Nanobody variants against a cupin type-2 domain-containing protein

The starting design is a nanobody that meets its target, a cupin type-2 domain-containing protein, with all three CDR loops. Every structure and binding effect described here is inferred by computation, and none has been measured.

Target sequence: MKIKRNGSDPSAKGPADYFTGTVRIDAPFQGTIPAQVSGATVTFEPGARTAWHTHPLGQTLIVLSGSGRAQREGGAVEEIRAGDIIWFEPGEKHWHGASATTAMTHIAIAEALDGKVVDWMEKVTDEQYRG

Starting nanobody: QVKLEESGGGSVQTGGSLRLTCAASGRTFNTYAMGWFRQAPGKEREFVSGISSSGDYTGYADSVKGRFTISRDNAKNTVDLQMNSLKPEDTAIYYCAARGWPSNRDDPRGYAYWGQGTQVTVSS

Structure prediction before any mutation:
């Protein structure tokens, strides 16, 4: 049994290439062989969000606090709230982030396929963000 | 704070070997996936090798596969890069880095903590 103690690692800033606005990344974890699962706790300030992206084996979000927004390519922008579980299918182009007025924190969980976890794409414009 | 220090760099002739060591400080070293990157003069920083937090999964750039071996010792808080059959093209500053969140093994933008670098020079 391994425990990741919250606060035992310095917070990391999400890179500007992959995010709009301020994003903090905390408590990263990784499974052991044969599992290739990994995750982290991600906090978005109001209006902050990911770029469009896909995951070769999908992604699961577990919203811990606040209110957020998510969208798959071709779909409507959907509200996500604390307690919600969101999963994106493998190859499904999507983005997620906080609402315009409230911060949001979620756990993100994904699996690596041959060392690849994510394909980052273009930034989400303000028009796309508003939906 | 995670602090990383590389050692073991230097000059060798073509065909020689070097072993780089990255010493890490911090209570949670065994929770970080780690990588080695390098930057030659006038070139972009490039991925060399990566290793999962447990050490069970490793990856290598095509240019070093079969010649370089990454390993880690979580009891000693170290990551090593054994470099064999060195070529002049391997001349670069080598950086140790810790992955800040789940990201592609070869993507430097997913690495939150970086060492100062150690010079490797391979002469003809």
């Amino acid at each position: 049994m391994k425990i990741k103690r919250n606060g035992s690692d310095p917070s990391a800033k999400g890179p500007a290439d992959y995010f709009t606005g301020t994003v903090r990344i905390d408590a990263p974890f990784q499974g052991t062989i044969p599992a290739q699962v990994s995750g982290a706790t991600v906090t978005f300030e109001p209006g902050a969000r990911t770029a469009w992206h896909t995951h070769p084996l999908g992604q699961t979000l577990i919203v811990l606090s606040g209110s957020g927004r998510a969208q798959r390519e071709g779909g409507a922008v959907e509200e996500i709230r604390a307690g919600d579980i969101i999963w994106f299918e493998p190859g499904e182009k999507h983005w997620h982030g906080a609402s315009a007025t409230t911060a949001m924190t979620h756990i993100a969980i994904a699996e690596a396929l041959d060392g690849k976890v994510v394909d980052w794409m273009e930034k989400v414009t303000d028009e796309q963000y508003r939906g | 704070q995670v602090k990383l220090e590389e050692s073991g760099g230097g000059s060798v002739q073509t065909g020689g070997s070097l072993r780089l060591t990255c010493a890490a400080s911090g209570r949670t070293f065994n929770t970080y996936a780690m990588g080695w990157f390098r930057q030659a003069p006038g070139k972009e920083r490039e991925f060399v090798s990566g290793i999962s937090s447990s050490g069970d999964y490793t990856g290598y750039a095509d240019s070093v596969k079969g010649r370089f071996t990454i390993s880690r010792d979580n009891a000693k808080n170290t990551v090593d890069l054994q470099m064999n059959s060195l070529k002049p093209e391997d001349t670069a500053i080598y950086y140790c880095a810790a992955r800040g969140w789940p990201s592609n093994r070869d993507d430097p933008r997913g690495y939150a903590y970086w060492g100062q670098g150690t010079q490797v020079t391979v002469s003809s």

Numbering is sequential along each chain and follows no antibody scheme. In CDR1, Thr28 and Tyr32 hydrogen-bond to target Asp9, and Thr31 to target Lys4. CDR2 lies along the target loop from Gln30 to Gln36. In CDR3, Trp101 rests on target Ala12, Pro15 and Ile25, while Asn104 hydrogen-bonds to the backbone of target Val117 and Val118. Binder Asp107 and Arg109 meet the helix carrying target Asp17 and Tyr18. Each variant is built on and compared with the baseline, the best design up to that point.

1. With p.Ser52Gln/p.Pro102Phe, the nanobody is about as likely to bind as before, by the model, and the baseline stays. Gln52 rests against target Gln30, which serine only grazed. Phe102 keeps proline's contact with target Ser38 and Gly39 and extends to Ala108 and Val117. These gains may be offset elsewhere, since binder Tyr32 and Tyr57 stop packing against target Asp9 and Ala35, respectively.

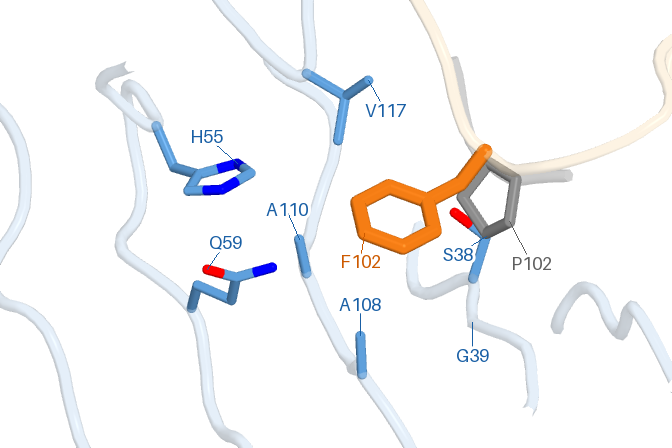
The p.Pro102Phe site, with the old side chain gray, the new one orange, and target residues including Ser38, Gly39, Ala108 and Val117 blue. These views use one predicted model apiece and draw its polar contacts as dashes; only those that persist from model to model count as bonds in the text.

2. The mutation p.Ser54Asn leaves the modelled likelihood of binding essentially unchanged and is not kept. Ser54 sits against target Thr32, whereas asparagine only brushes Thr32 and Ile33, and binder Tyr57 loses its packing with target Ala35. The small contact at position 54 appears to matter little.

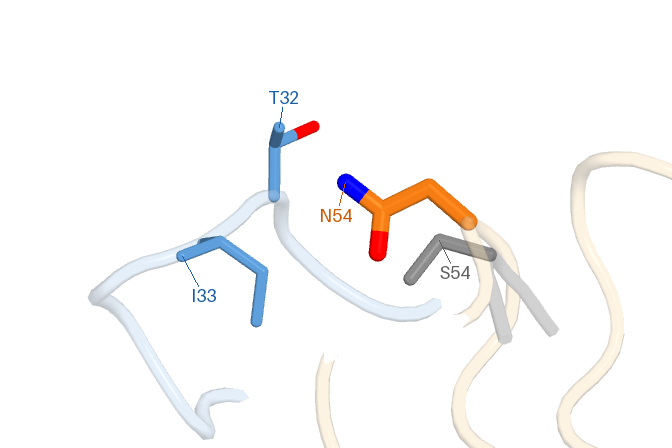
The p.Ser54Asn site beside target Thr32 and Ile33.

3. The variant p.Asp56Phe/p.Asn104Val is less likely to bind, by the model, and is set aside. In the baseline, Asp56 touches target Ile33, and Asn104 bonds to the backbone of target Val117 and Val118. The variant cannot be placed reliably, so its contacts are unknown. Valine's side chain cannot form hydrogen bonds, a plausible cost, though Phe56 may also contribute.

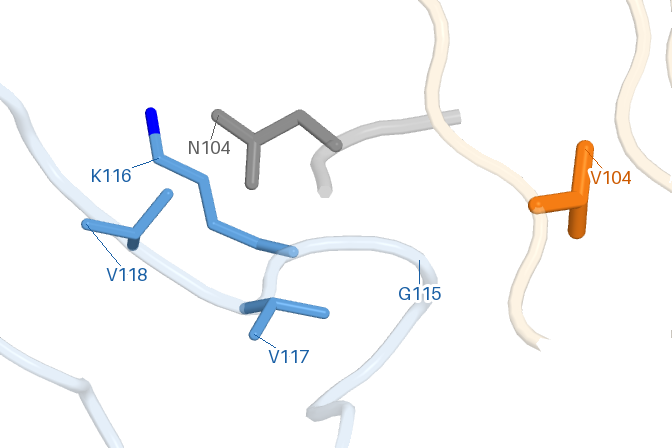
The p.Asn104Val site near target Lys116, Val117 and Val118, with the variant overlaid on the earlier design's pose.

4. By the model, p.Tyr57Arg/p.Gly100Leu is more likely to bind, and it becomes the baseline. Tyr57 lay along target Ile33 to Gln36; arginine stays against Ile33 and hydrogen-bonds to the backbone of Gly31 and Ala35, a natural role for a long donor beside a loop. Gly100 scarcely reached target Ile25 and Pro28, while leucine settles on the nonpolar Ala12 and Pro15. Either mutation could supply the gain, which comes despite binder Thr31 leaving target Lys4 and Tyr32 losing its packing with target Asp9.

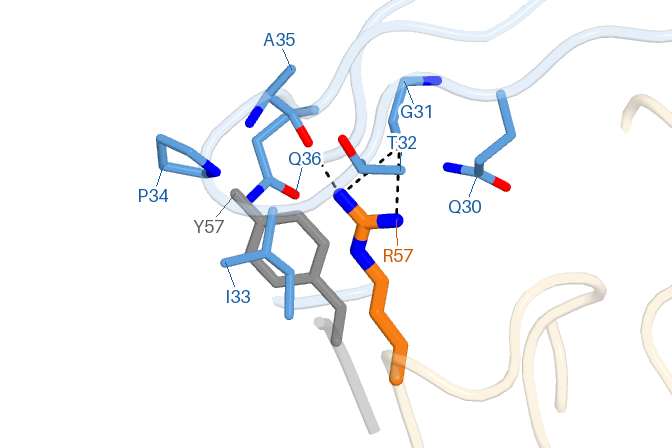
The p.Tyr57Arg site along the target loop from Gln30 to Gln36.

5. Adding p.Gly110Pro makes the nanobody more likely to bind in the model, and this variant is the new baseline. Glycine's backbone hydrogen bond to target Tyr18 gives way to proline packing against that residue. Binder Asp107 also gains packing with Tyr18, and Arg57 with target Gln30. Proline often sits well on aromatic rings and may also steady the loop.

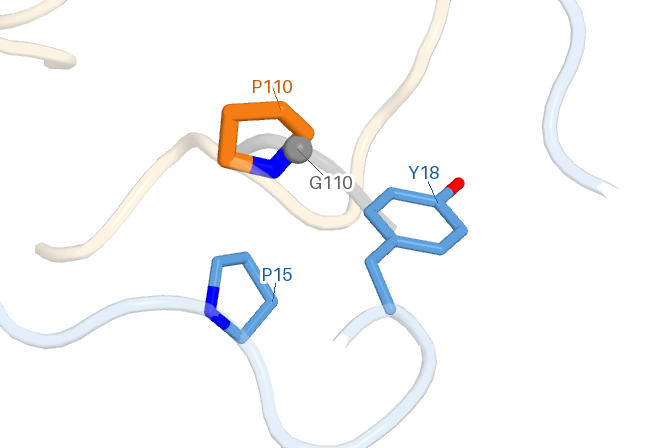
The p.Gly110Pro site with target Pro15 and Tyr18.

6. The combination p.Pro102Gly/p.Arg105Asp/p.Pro110Gly is more likely to bind, by the model, and is carried forward, undoing the previous mutation. The pose shifts. Gly102 makes a backbone hydrogen bond to target Trp120 in place of proline's packing against Ser38 and Gly39. Binder Trp101 leaves target Pro15 and Ile25 and now hydrogen-bonds to Ser38. Asp105 forms a salt bridge with target Lys116, where arginine had no lasting partner. Gly110 recovers its backbone bond to target Tyr18, though binder Asp107 stops packing there. Charge pairing and a freer loop are plausible causes, but no mutation is isolated, so glycine need not be better than proline at 110.

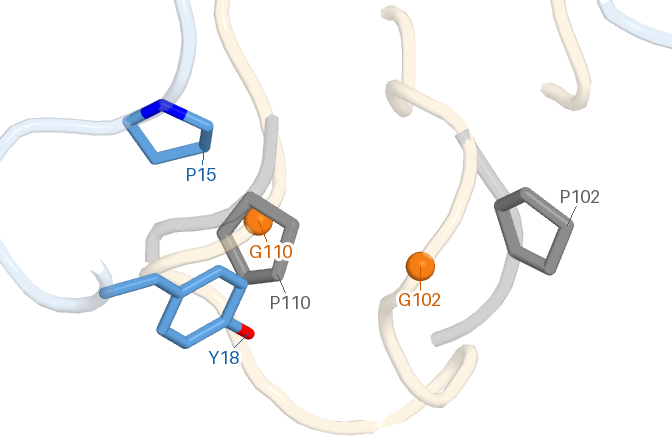
The p.Pro102Gly/p.Pro110Gly sites with target Pro15 and Tyr18, the old binder overlaid on the new pose.

7. With p.Asp105Gly/p.Asp107Tyr, the model finds binding far less likely, so the baseline holds. Gly105 gives up the salt bridge to target Lys116. Tyr107 trades aspartate's hydrogen bond to target Tyr18 for packing there and a bond to Asp17. Binder Arg109 gains a salt bridge to Asp17 but comes off Tyr18. The lost lysine pairing is a reasonable suspect, although the rearrangement at the helix could also be costly.

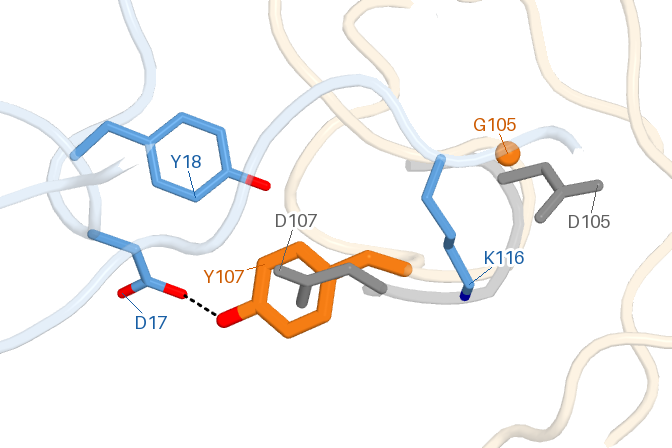
The p.Asp105Gly/p.Asp107Tyr sites with target Asp17, Tyr18 and Lys116.

8. The variant p.Arg57Tyr/p.Leu100Ser/p.Gly102Pro is far less likely to bind, by the model, and is dropped. It adopts a different pose. Tyr57 lies on target Pro10, away from the loop that arginine held. Ser100 abandons leucine's site on target Ala12 and Pro15 for Tyr18 and a backbone bond to Trp120. Pro102 loses glycine's bond to Trp120 and touches target Ile25 and Ala40. Together, the replaced residues probably help hold the baseline's orientation.

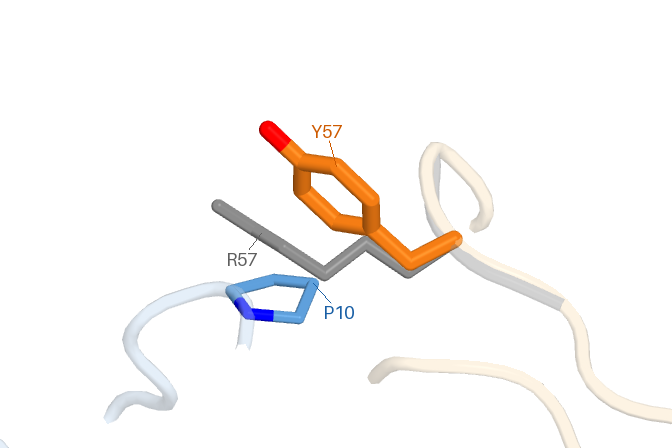
The p.Arg57Tyr site near target Pro10, with the old binder overlaid on the new pose.

9. For p.Asp105Glu/p.Arg109Gln/p.Gly110Thr, binding is predicted to be much less likely, and the baseline is retained. Glu105 keeps the charge but loses the bridge to target Lys116, suggesting that geometry matters too. Gln109 stays against target Asp17 and Tyr18 and adds a hydrogen bond to Asp17, while Thr110 only skims Tyr18, without glycine's backbone bond. Binder Gly102 also loses its bond to target Trp120, and CDR2 contacts rearrange, so the cost cannot be assigned to one mutation.

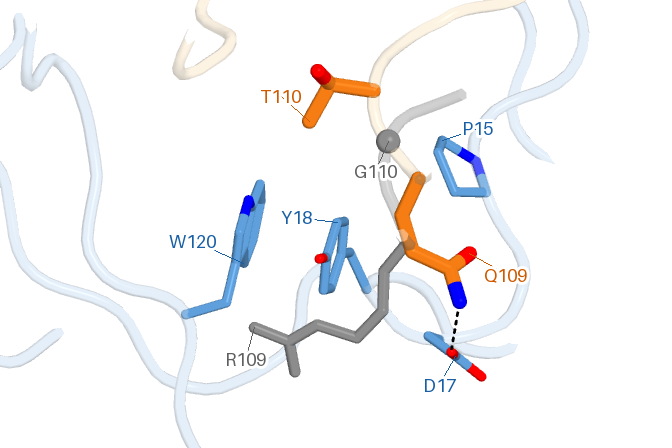
The p.Arg109Gln/p.Gly110Thr sites with target Pro15, Asp17, Tyr18 and Trp120.

10. Introducing p.Thr31Ser/p.Asn104Arg makes binding far less likely in the model, and neither mutation is kept. Ser31 retains threonine's hydrogen bond to target Asp9 and adds one to Lys4. Arg104 loses asparagine's bonds to the target backbone and brings positive charge close to Lys116. Binder Asp106 loses its salt bridge to that lysine, and Gly110 its bond to target Tyr18. The contacts point to Arg104 as the likelier cause.

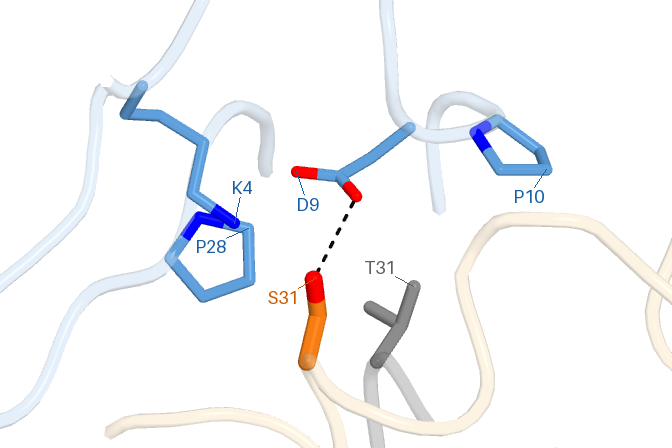
The p.Thr31Ser site with target Lys4, Asp9, Pro10 and Pro28.

11. On its own, p.Gly110Asp leaves the nanobody far less likely to bind, by the model, and is not adopted. Gly110 bonded through its backbone to target Tyr18; the variant has no dependable placement. Since proline was favored here in the earlier pose, size alone is a doubtful explanation. A carboxylate may be poorly suited beside that aromatic ring and its acidic neighbor, Asp17.

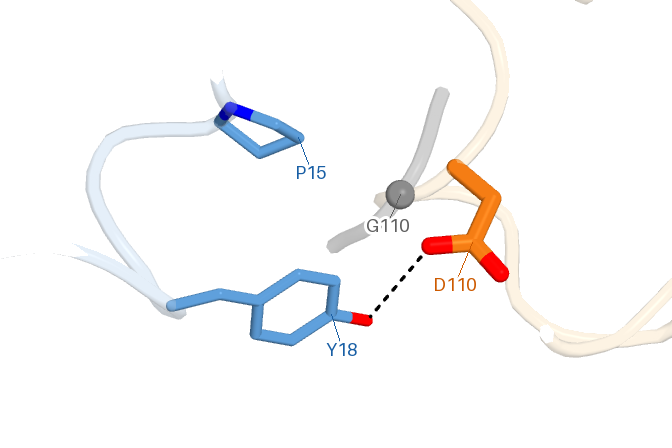
The p.Gly110Asp site with target Pro15 and Tyr18.

12. The model makes p.Gly102Asn/p.Asn104Tyr much less likely to bind, leaving the baseline in place. Gly102 had bonded to target Trp120, and Asn104 to the backbone of target Val117 and Val118. The new arrangement is too uncertain to read. Larger side chains at both positions may crowd this close approach.

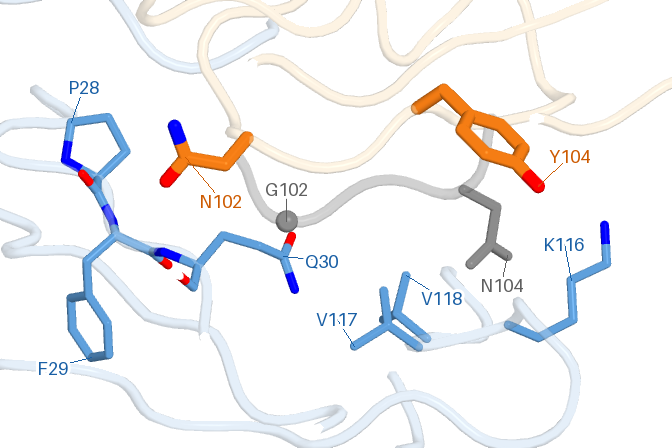
The p.Gly102Asn/p.Asn104Tyr sites near target Pro28 to Gln30 and Lys116 to Val118, with the variant overlaid on the earlier design's pose.

13. The pair p.Ser103Pro/p.Asn104Glu is far less likely to bind, according to the model, and is discarded. Ser103 had rested on target Tyr18, and Asn104 against target Lys116. No trustworthy pose emerges, even though glutamate could in principle pair with that lysine. Proline may distort the loop, and glutamate lacks asparagine's amide donor for bonding to the target backbone.

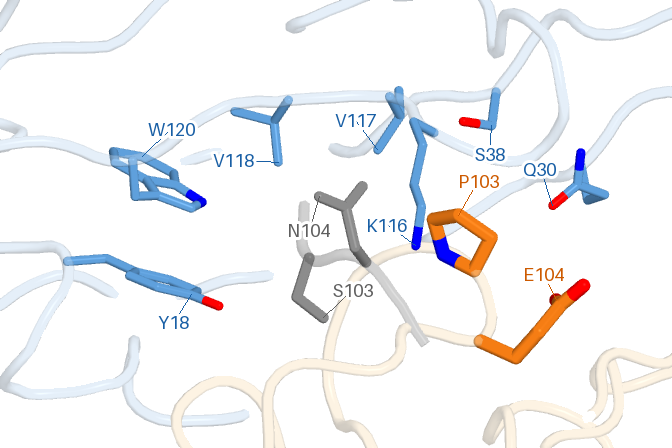
The p.Ser103Pro/p.Asn104Glu sites near target Tyr18, Lys116 to Val118 and Trp120, with the variant overlaid on the earlier design's pose.

14. After p.Asn30Ser, the nanobody is about as likely to bind as the baseline, by the model, and does not replace it. Neither residue at this CDR1 position keeps a consistent contact with the target, which fits the neutral result.

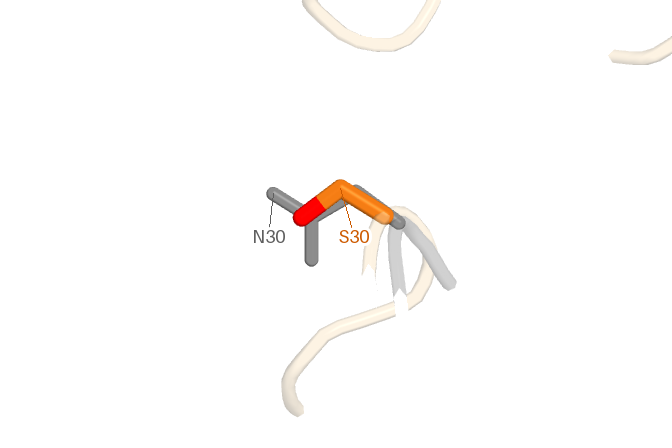
The p.Asn30Ser site, with no target residue near enough to draw.

15. With p.Leu100Phe/p.Trp101Leu/p.Arg109Trp, modelled binding is far less likely, and the baseline stands. Before mutation, Leu100 covers target Ala12 and Pro15, and Arg109 lies on target Asp17 and Tyr18. Trp101 spans target Ser38, Gly39, Ala40 and Ala108, hydrogen-bonding to Ser38. The variant's position is unresolved, so no new contacts explain the result. Leucine lacks tryptophan's broad face and ring donor, though the added bulk at 100 and 109 could matter as much.

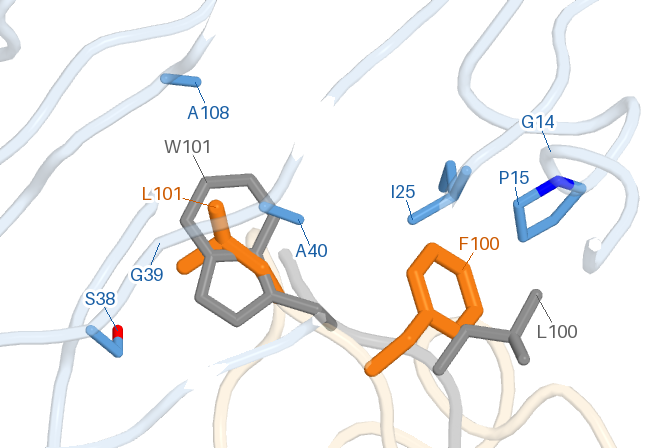
The p.Leu100Phe/p.Trp101Leu sites with target residues including Pro15, Ile25, Ser38 to Ala40 and Ala108.

The best design overall is variant 6, which differs from the start by p.Tyr57Arg/p.Gly100Leu/p.Pro102Gly/p.Arg105Asp. By the model, it is far more likely to bind than the starting nanobody, and its interface is predicted with confidence.

Final nanobody: QVKLEESGGGSVQTGGSLRLTCAASGRTFNTYAMGWFRQAPGKEREFVSGISSSGDRTGYADSVKGRFTISRDNAKNTVDLQMNSLKPEDTAIYYCAARLWGSNDDDPRGYAYWGQGTQVTVSS

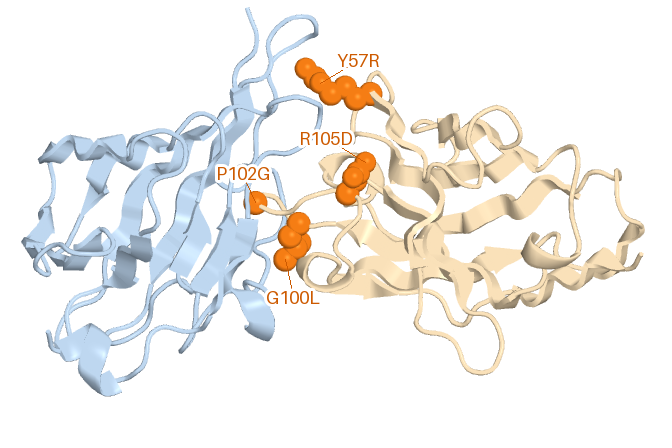
The whole final complex, with the target pale blue, the binder pale orange and the side chains that differ from the start as orange spheres.

The predictions favor an interface carried mainly by CDR3, although most preferences are inferred from combined mutations. They favor nonpolar Leu100 on target Ala12 and Pro15, the broad ring of Trp101 over the small target residues Ser38 to Ala40 and Ala108, and Gly102 bringing its backbone to target Trp120. Asn104 supplies a compact amide for the backbone of target Val117 and Val118, while Asp105 and Asp106 pair with target Lys116. Binder Ser103, Asp107, Arg109 and Gly110 surround target Tyr18, with proline at 110 also favored in the earlier pose. Outside CDR3, Arg57 offers hydrogen bonds to the target backbone at Gly31 and Ala35, and Thr31 a hydroxyl to target Asp9.

The predictions argue most directly against aspartate at binder position 110. Every variant replacing Asn104 also fares worse, as does every one removing Leu100, Trp101, Gly102 or Asp105, though always alongside other mutations. Positive charge beside target Lys116 looks best avoided, while the substitutions tried at binder positions 30, 52 and 54 make little predicted difference.